# Side-chain swaps in an antibody Fv against a bacterial anti-sigma factor antagonist

The target was a bacterial anti-sigma factor antagonist, or possibly one domain of it. Its site consisted mainly of helices and adjoining loops. All structures and binding outcomes described here were computed, not measured.

Target sequence: MEITQKEEKGIVCITIKGRLDGESSPAAGKVTRSILEAEKRLLLFDLSELEYLSSAGLRVILEAAKEVKLNEGKLVLCGLNKFVKEIFVTSGFDAVIPIADTIETGMALF

Starting Fv: VH: EVKLVESGGGLVQPGGSRKLSCAASGFTFSSYMMAWVRQAPGKGPEWVAFIFVESGRGYYADTVTGRFTISRENAKNTLYLEMSSLRSEDTAMYYCARLLTTSGGVTFFDYWGQGTSVTVSS VL: DVVMTQTPLSLPVSLGDQASISCRSSQSLVNPLGDIPLHWYLQKPGQSPKLLIYKASTRASGVPDRFSGSGSGTDFTLKISRVEAEDLGVYFCSQFFLMQSTFGGGTKLEIK

The predicted pose of the binder on its target:
């Protein structure tokens, strides 16, 4: 797993590549906590290179979304492949987390 | 009438392989997530794997990851479970099951087959 | 994993009695839309499990109204208002949440 971040137009863009699973989830969780502790409230997850998402990985994203909502921010996901998207749909979270097709359309939702 | 009929079970040696089949009828097979659920004698059921509709990819319980492969042939209305590196702990009745997800995002096993028995013993 | 604990393990009854079966989850069961991913199955002797109740309280098609489910959070109950011979078997509660499904160990409903 590779996780990177940058800020554009006041939005923190988080890119996750490879596998977000039980082994990699602690590192991803640390990144999201650091952003929220720095009082950033606008997050975009670029998941276009995410190949696998476990239950533990799903929890990292959901906890970030919950924390952002509690602080009156916004969290958007983009670039999900069919498999990753089916995970969110089967879990019911596609109804409460905005999902965009591309980073460009995701940025436009802010 | 939804009908699910499993086959391919039997006795197998530890370390061996087995492929299970499930014939589906009475519904549009290609539109539903499908699963394998097993039940050891005297125990509660244990989910093994399910397979998504759009991607066609399998998703596995930790106990079988890397050893089992779920697949489907929509043109034949058939679900499969390929099992390898079998252990005594894999001894169970194996059920084919259909999943239904409500509009509210709740998923459950709404129909089960009769099961096929797999016994892993030397 | 979410652990599902059922009590009692065995429930002897007379026909016509009310029966009550308890299920407790190790974690609160609620999805993002407020629905409860808790389900009940009945396995009659020599048969496969059959869906009885889904979303904690919704009866599956063809299930008699003498079956009712209730509960939220971590505590759930299945009630049978008047037990009939066809109700005998093993009852399992189950959850399906965050891409994992787990079942209770079962409650055997049997005649005294």
């Amino acid at each position: 797993m590779e996780i990177t971040q940058k800020e554009e137009k006041g939005i923190v863009c988080i890119t996750i590549k490879g596998r977000l699973d039980g082994e990699s989830s602690p590192a991803a969780g640390k990144v999201t906590r650091s952003i929220l502790e720095a009082e950033k409230r606008l997050l975009l997850f670029d998941l276009s290179e995410l190949e696998y998402l476990s239950s533990a990985g799903l929890r990292v994203i959901l906890e970030a979304a919950k924390e952002v909502k509690l602080n009156e921010g916004k969290l958007v996901l983009c670039g999900l492949n069919k498999f990753v998207k089916e995970i969110f749909v089967t879990s019911g979270f596609d109804a409460v987390i905005p999902i965009a097709d591309t980073i460009e359309t995701g940025m436009a939702l802010f | 009438e939804v009908k699910l009929v499993e086959s391919g079970g039997g006795l197998v040696q530890p370390g061996g392989s087995r492929k299970l089949s499930c014939a589906a009828s009475g519904f549009t097979f290609s539109s539903y997530m499908m699963a394998w659920v097993r039940q050891a004698p005297g125990k509660g059921p244990e989910w093994v794997a399910f397979i998504f509709v759009e991607s066609g990819r399998g998703y596995y319980a930790d106990t079988v990851t890397g050893r089992f492969t779920i697949s489907r042939e929509n043109a034949k209305n058939t679900l499969y479970l390929e099992m390898s590196s079998l252990r005594s702990e894999d001894t169970a009745m194996y059920y084919c099951a259909r999943l239904l997800t409500t509009s509210g995002g709740v998923t459950f096993f709404d129909y089960w087959g009769q099961g096929t028995s797999v016994t892993v013993s030397s | 994993d979410v652990v599902m604990t059922q009590t009692p393990l065995s429930l002897p009854v007379s026909l016509g009695d009310q029966a009550s079966i308890s299920c407790r989850s190790s974690q609160s069961l609620v999805n993002p839309l407020g629905d409860i991913p808790l389900h009940w199955y009945l396995q009659k002797p020599g048969q496969s499990p059959k869906l009885l109740i889904y979303k904690a309280s919704t009866r599956a098609s063809g299930v008699p109204d003498r079956f009712s489910g209730s509960g939220s959070g971590t505590d759930f109950t299945l009630k049978i208002s008047r037990v009939e011979a066809e109700d005998l078997g093993v009852y399992f509660c189950s959850q399906f949440f965050l891409m994992q499904s787990t079942f209770g160990g079962g409650t055997k409903l049997e005649i005294k």

Numbering is sequential along each chain. Binder residues are marked VH or VL, and unmarked residues belong to the target. In the starting model, CDR-H2 of VH lay against Phe83, Glu86 and Ile87, while the VL loops reached Ser55, Leu58 and the stretch from Gly92 to Val96. Each variant was made from, and compared with, the best design so far, called the template.

## 1. Swaps at VH 58 and VL 100

Changing VH glycine 58 to leucine and VL glutamine 100 to threonine likely made the Fv a much looser binder than the template. VH Gly58, in CDR-H2, had grazed Phe83, and VL Gln100, in CDR-L3, had rested on Ser55. The variant had no reliable binding orientation, so neither swap could be singled out.

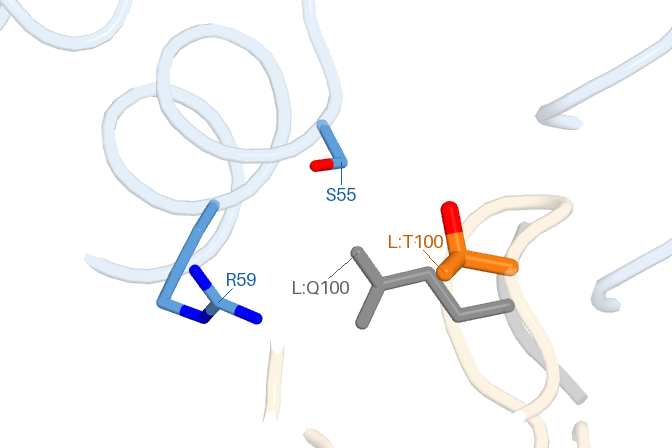
VL glutamine 100 to threonine near Ser55 and Arg59, with the old side chain gray, the new one orange and target residues blue. Only one of the repeated predictions is pictured each time, with dashes for its possible hydrogen bonds; some don't hold up in repeat predictions, and the text doesn't count them.

## 2. Swap at VH 58

With VH glycine 58 to leucine alone, predicted recognition of the target was far poorer. Again the Fv could not be placed with confidence, so this swap sufficed for the loss. Because the glycine hardly met the target, its role may have been to permit a backbone shape in CDR-H2 that other residues adopt less readily.

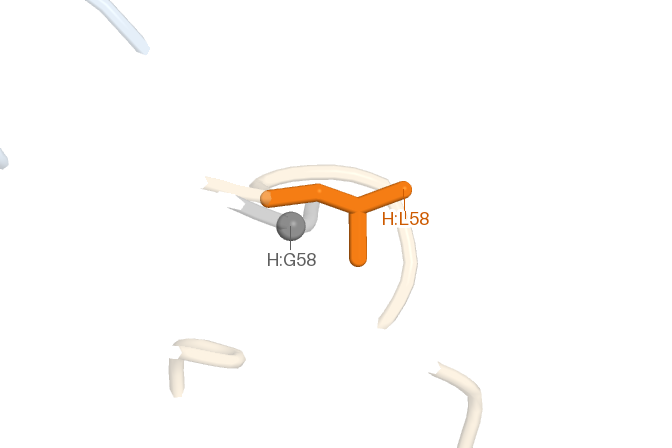
VH glycine 58 to leucine, laid onto the earlier pose, with no target residue close enough to be drawn.

## 3. Swaps at VH 52 and VL 33

The combination of VH phenylalanine 52 to tyrosine and VL leucine 33 to phenylalanine was predicted to reduce affinity. VH Tyr52 kept Glu86 and Ile87 but exchanged Phe83 for Thr90. In CDR-L1, VL Phe33 left Ala95 for Leu62, Ala65, Lys66, Phe93 and Val96. The Fv shifted, and VH Tyr59 lost both Phe83 and its hydrogen bond to the Ser55 backbone. The new contacts apparently did not repay the disturbance of CDR-H2.

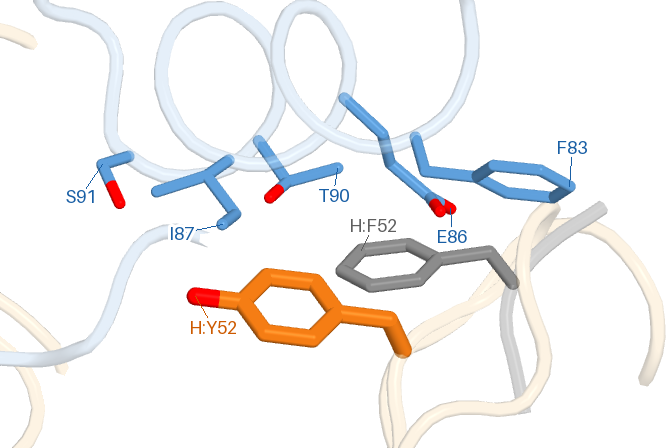
VH phenylalanine 52 to tyrosine, with Phe83, Glu86, Ile87, Thr90 and Ser91.

## 4. Swaps at VH 55 and VH 58

Within CDR-H2, VH serine 55 to valine and VH glycine 58 to proline sharply decreased predicted affinity. VH Ser55 had lain against Lys82 and Phe83 and hydrogen-bonded to Glu86 through both backbone and side chain. No dependable complex emerged. Valine lacks the hydroxyl and proline restricts the backbone, but their effects were not separated.

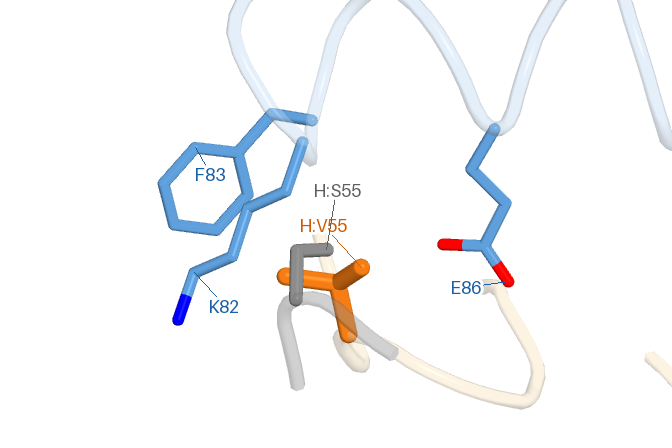
VH serine 55 to valine, with Lys82, Phe83 and Glu86.

## 5. Swaps at VH 57 and VL 98

Changing VH arginine 57 to tyrosine and VL leucine 98 to lysine likely loosened binding considerably. VH Tyr57 stayed on Phe83 but lacked the arginine's hydrogen bond to the Glu51 backbone. In CDR-L3, VL Lys98 kept Phe93 and reached Leu62, but gave up Leu58 and the backbone hydrogen bond to Ser55. A charged side chain plausibly suited this nonpolar patch poorly.

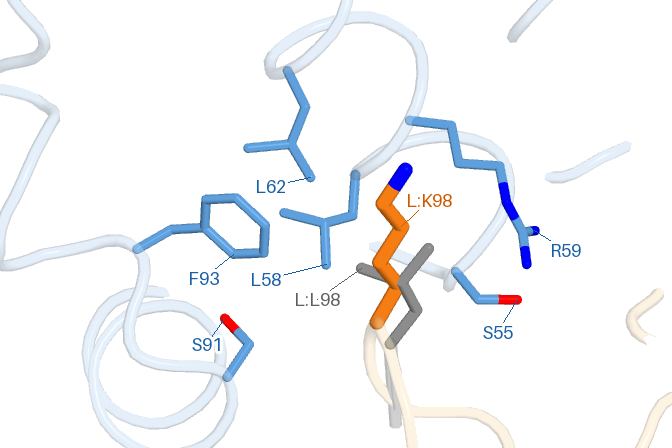
VL leucine 98 to lysine, with Ser55, Leu58, Arg59, Leu62, Ser91 and Phe93.

## 6. Swaps at VH 105 and VL 98

In the variant with VH glycine 105 to tyrosine and VL leucine 98 to threonine, modelled recognition was poorer. In CDR-H3, VH Tyr105 settled on Gly92 and Ala95, where the glycine had only skimmed the surface. VL Thr98 kept the leucine's contacts and added hydrogen bonds to Ser55 and Arg59. However, VL Pro32 lost Gly92, VL Leu33 lost Ala95 and VL Met99 lost Ile87, suggesting that the gains displaced existing packing.

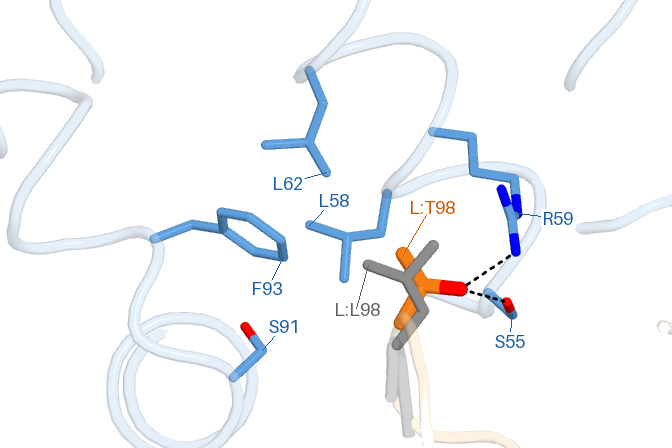
VL leucine 98 to threonine, with Ser55, Leu58, Arg59, Leu62, Ser91 and Phe93.

## 7. Swap at VL 100

VL glutamine 100 to isoleucine was predicted to be an affinity-enhancing change. Both side chains rested on Ser55, so the contacts did not explain the gain. The less flexible, nonpolar isoleucine may have fitted more snugly or steadied CDR-L3. This variant became the template.

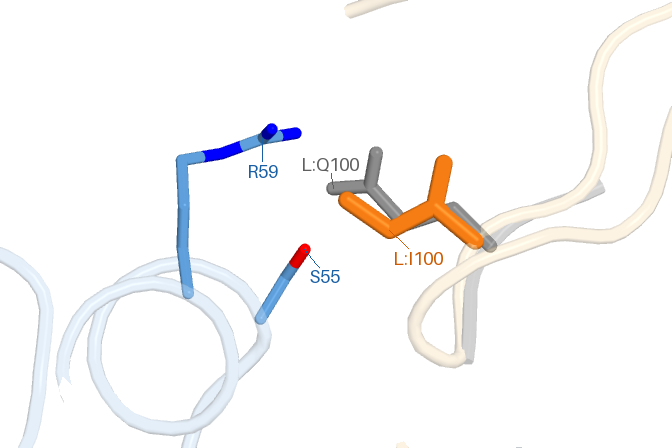
VL glutamine 100 to isoleucine, with Ser55 and Arg59.

## 8. Swaps at VH 59 and VL 98

Together, VH tyrosine 59 to tryptophan and VL leucine 98 to serine greatly decreased computed affinity. VH Trp59 still met Phe83 and Ile87 but left Tyr52, and it merely leaned on the region where the tyrosine had hydrogen-bonded to the Leu53 and Ser55 backbone. VL Ser98 lost its backbone bond to Ser55 and scarcely reached Leu58 or Phe93. Either the missing hydrogen bonds or the lost nonpolar bulk could have been responsible.

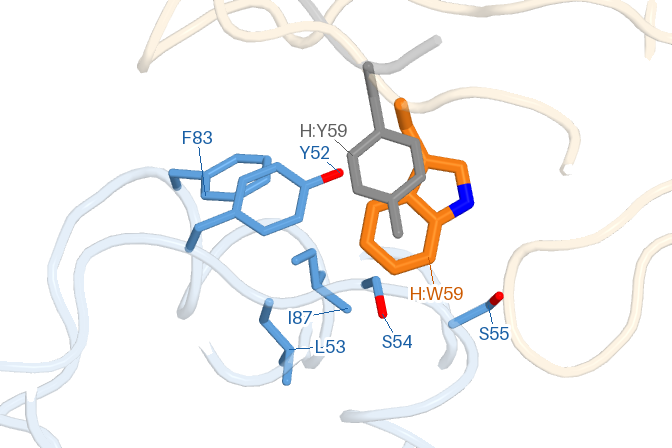
VH tyrosine 59 to tryptophan, with Tyr52, Leu53, Ser54, Ser55, Phe83 and Ile87.

## 9. Swap at VH 53

VH valine 53 to threonine likely made binding neither appreciably tighter nor looser. This CDR-H2 residue hydrogen-bonded to Glu86 through its backbone, which the similarly shaped threonine also did. The template was retained.

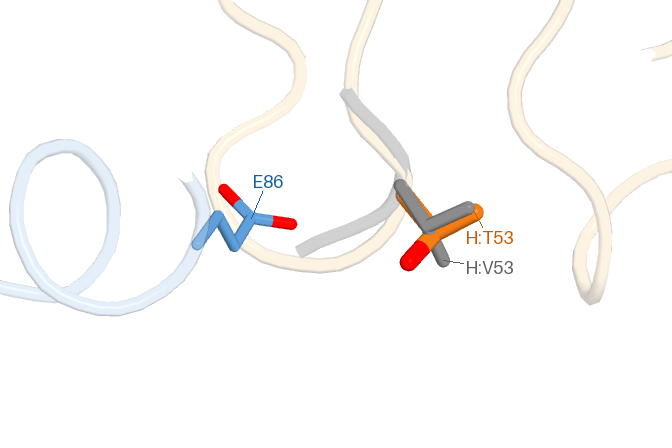
VH valine 53 to threonine, with Glu86.

## 10. Swaps at VH 105 and VL 98

With VH glycine 105 to glutamate and VL leucine 98 to valine, predicted recognition was much poorer. VH Glu105 touched Gly92 but brought its negative charge close to Asp94, where repulsion would be expected. VL Val98 retained Ser55, Leu58 and Arg59 but no longer reached Phe93. Both changes could have contributed.

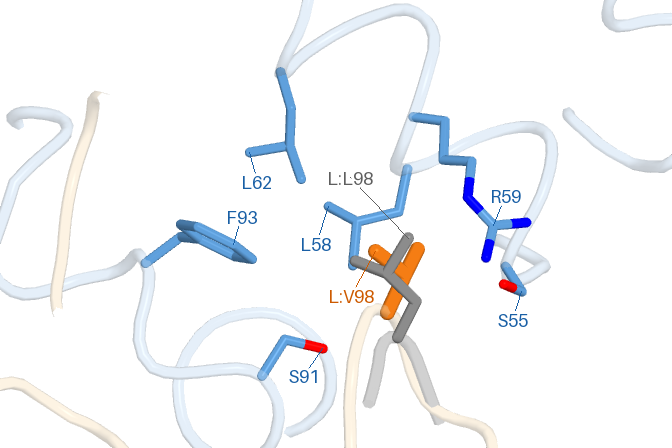
VL leucine 98 to valine, with Ser55, Leu58, Arg59, Leu62, Ser91 and Phe93.

## 11. Swaps at VH 55 and VL 100

The pairing of VH serine 55 to arginine and VL isoleucine 100 to valine was strongly affinity-reducing in the prediction. It replaced a small hydrogen-bonding partner of Glu86 with a long cation and shortened the side chain on Ser55. No credible arrangement of the complex was obtained, leaving the cause unresolved.

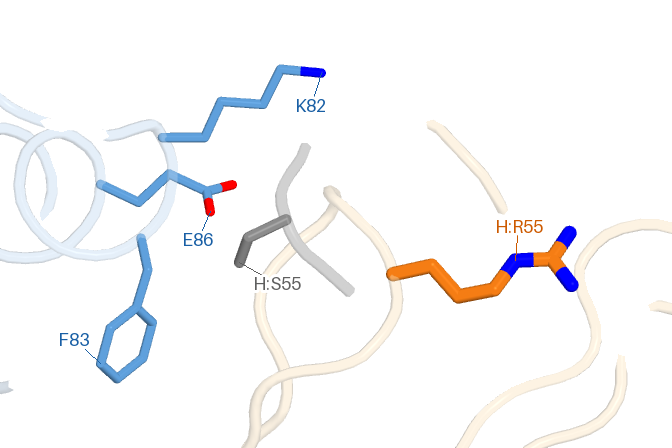
VH serine 55 to arginine, laid onto the earlier pose, with Lys82, Phe83 and Glu86.

## 12. Swaps at VH 52 and VL 100

VH phenylalanine 52 to histidine with VL isoleucine 100 to serine markedly decreased expected affinity. The phenyl ring had covered Phe83, Glu86 and Ile87, and the isoleucine had lain on Ser55. Both replacements were smaller and more polar, which may have weakened packing, but the variant's position was too uncertain to show this.

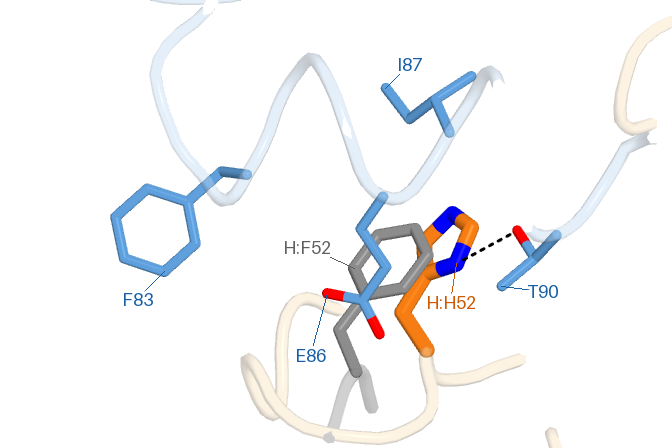
VH phenylalanine 52 to histidine, with Phe83, Glu86, Ile87 and Thr90.

## 13. Swaps at VL 27 and VL 98

Changing VL glutamine 27 to aspartate and VL leucine 98 to lysine likely produced a far looser binder. In CDR-L1, VL Gln27 had brushed Arg59, but the aspartate formed no lasting contact despite its complementary charge. VL Lys98 again lay on Leu62 and Phe93, losing Leu58, Arg59 and the backbone bond to Ser55. The resemblance to variant 5 pointed toward the lysine, although it was never tested alone.

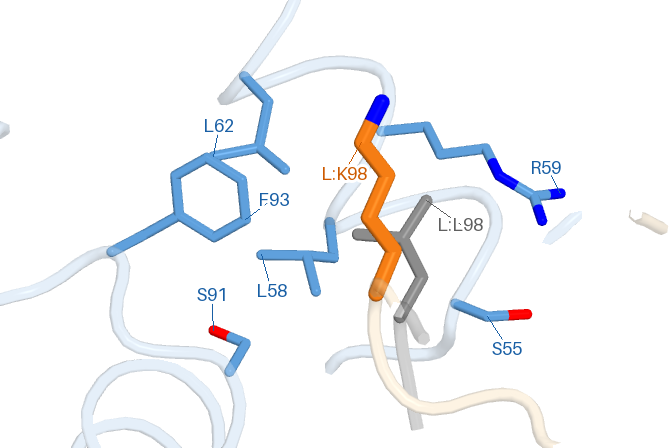
VL leucine 98 to lysine, with Ser55, Leu58, Arg59, Leu62, Ser91 and Phe93.

## 14. Swaps at VH 55 and VL 33

In the variant with VH serine 55 to lysine and VL leucine 33 to asparagine, computed recognition roughly equalled that of the template. VH Lys55 made no persistent contact, but neighboring VH Glu54 took up packing against Lys82 and Phe83. VL Asn33 kept Ala95 and lost Val96, while VL Phe96 gained Thr90. These rearrangements may have offset the losses, so the serine's bonds to Glu86 appeared dispensable here. The template was unchanged.

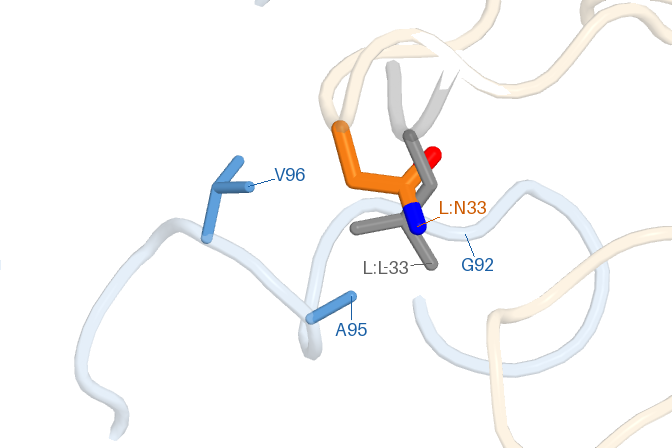
VL leucine 33 to asparagine, with Gly92, Ala95 and Val96.

## 15. Swaps at VH 101 and VL 99

The combination of VH threonine 101 to tyrosine and VL methionine 99 to leucine was predicted to enhance affinity. In CDR-H3, VH Tyr101 lay against Thr90, which the threonine had only grazed. In CDR-L3, VL Leu99 kept Ile87 and traded Thr90 for Ser55. VH Phe52 also gained Thr90, although VH Thr107 lost its hydrogen bond to that residue's backbone. Fuller coverage around Thr90 may have accounted for the gain, and both swaps entered the template.

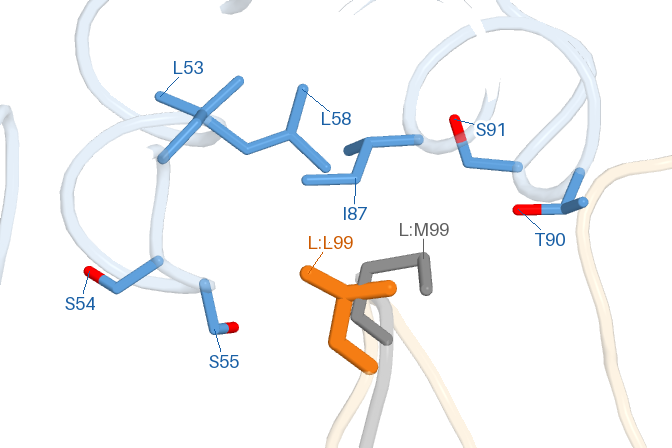
VL methionine 99 to leucine, with Leu53, Ser54, Ser55, Leu58, Ile87, Thr90 and Ser91.

## 16. Swaps at VL 30 and VL 31

Within CDR-L1, VL valine 30 to tryptophan and VL asparagine 31 to glutamate increased predicted affinity. Neither original residue had engaged the target steadily. VL Trp30 spread over Leu62, Gly92, Phe93 and Val96, a nonpolar surface suited to a broad ring, while VL Glu31 made no stable contact. VL Pro32 lost Phe93 and VH Arg57 lost its bond to Glu51, but VH Tyr101 gained Val89. The tryptophan offered the clearer explanation, though it was not isolated. Both swaps were carried forward.

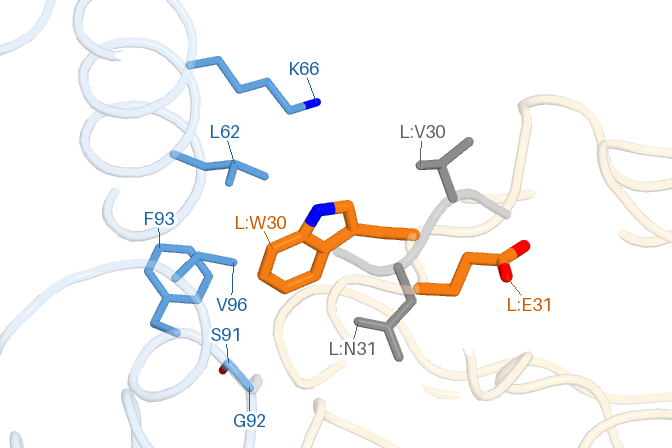
VL valine 30 to tryptophan and VL asparagine 31 to glutamate, with the old binder laid onto the new pose and Leu62, Lys66, Ser91, Gly92, Phe93 and Val96 drawn.

## The resulting design

Variant 16 was the best overall, with a confidently modelled interface and much stronger predicted binding than the starting Fv. It carried five new residues: VH Tyr101 and VL Trp30, Glu31, Leu99 and Ile100.

Final Fv: VH: EVKLVESGGGLVQPGGSRKLSCAASGFTFSSYMMAWVRQAPGKGPEWVAFIFVESGRGYYADTVTGRFTISRENAKNTLYLEMSSLRSEDTAMYYCARLLYTSGGVTFFDYWGQGTSVTVSS VL: DVVMTQTPLSLPVSLGDQASISCRSSQSLWEPLGDIPLHWYLQKPGQSPKLLIYKASTRASGVPDRFSGSGSGTDFTLKISRVEAEDLGVYFCSQFFLLISTFGGGTKLEIK

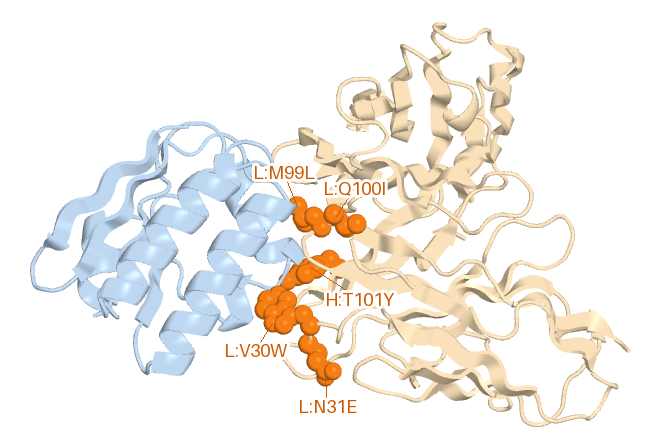
The whole final complex, with the target pale blue, the binder pale orange and side chains differing from the start as orange spheres.

## What the predictions favored

The predictions favored nonpolar coverage of the helical face, held in place by backbone hydrogen bonds. On the VH side, this meant Phe52 over the target's Phe83 and Ile87, the backbone of residues 53 to 55 bonded to Glu86, and Tyr59 bonded to the Ser55 backbone. VH Tyr101 covered Thr90 and hydrogen-bonded to the Val89 backbone. On the VL side, the favored side chains were a large aromatic at 30 over Leu62, Phe93 and Val96, leucines at 98 and 99 against Leu58, Phe93 and Ile87, and isoleucine at 100 on Ser55.

The predictions most directly disfavored leucine in place of VH Gly58. On the weaker evidence of paired swaps, they also argued against smaller or charged residues at VL 98, smaller ones at VL 100, more polar rings at VH 52, tryptophan at VH 59, and tyrosine or glutamate at VH 105. Added contacts were not favored when they came at the expense of established packing.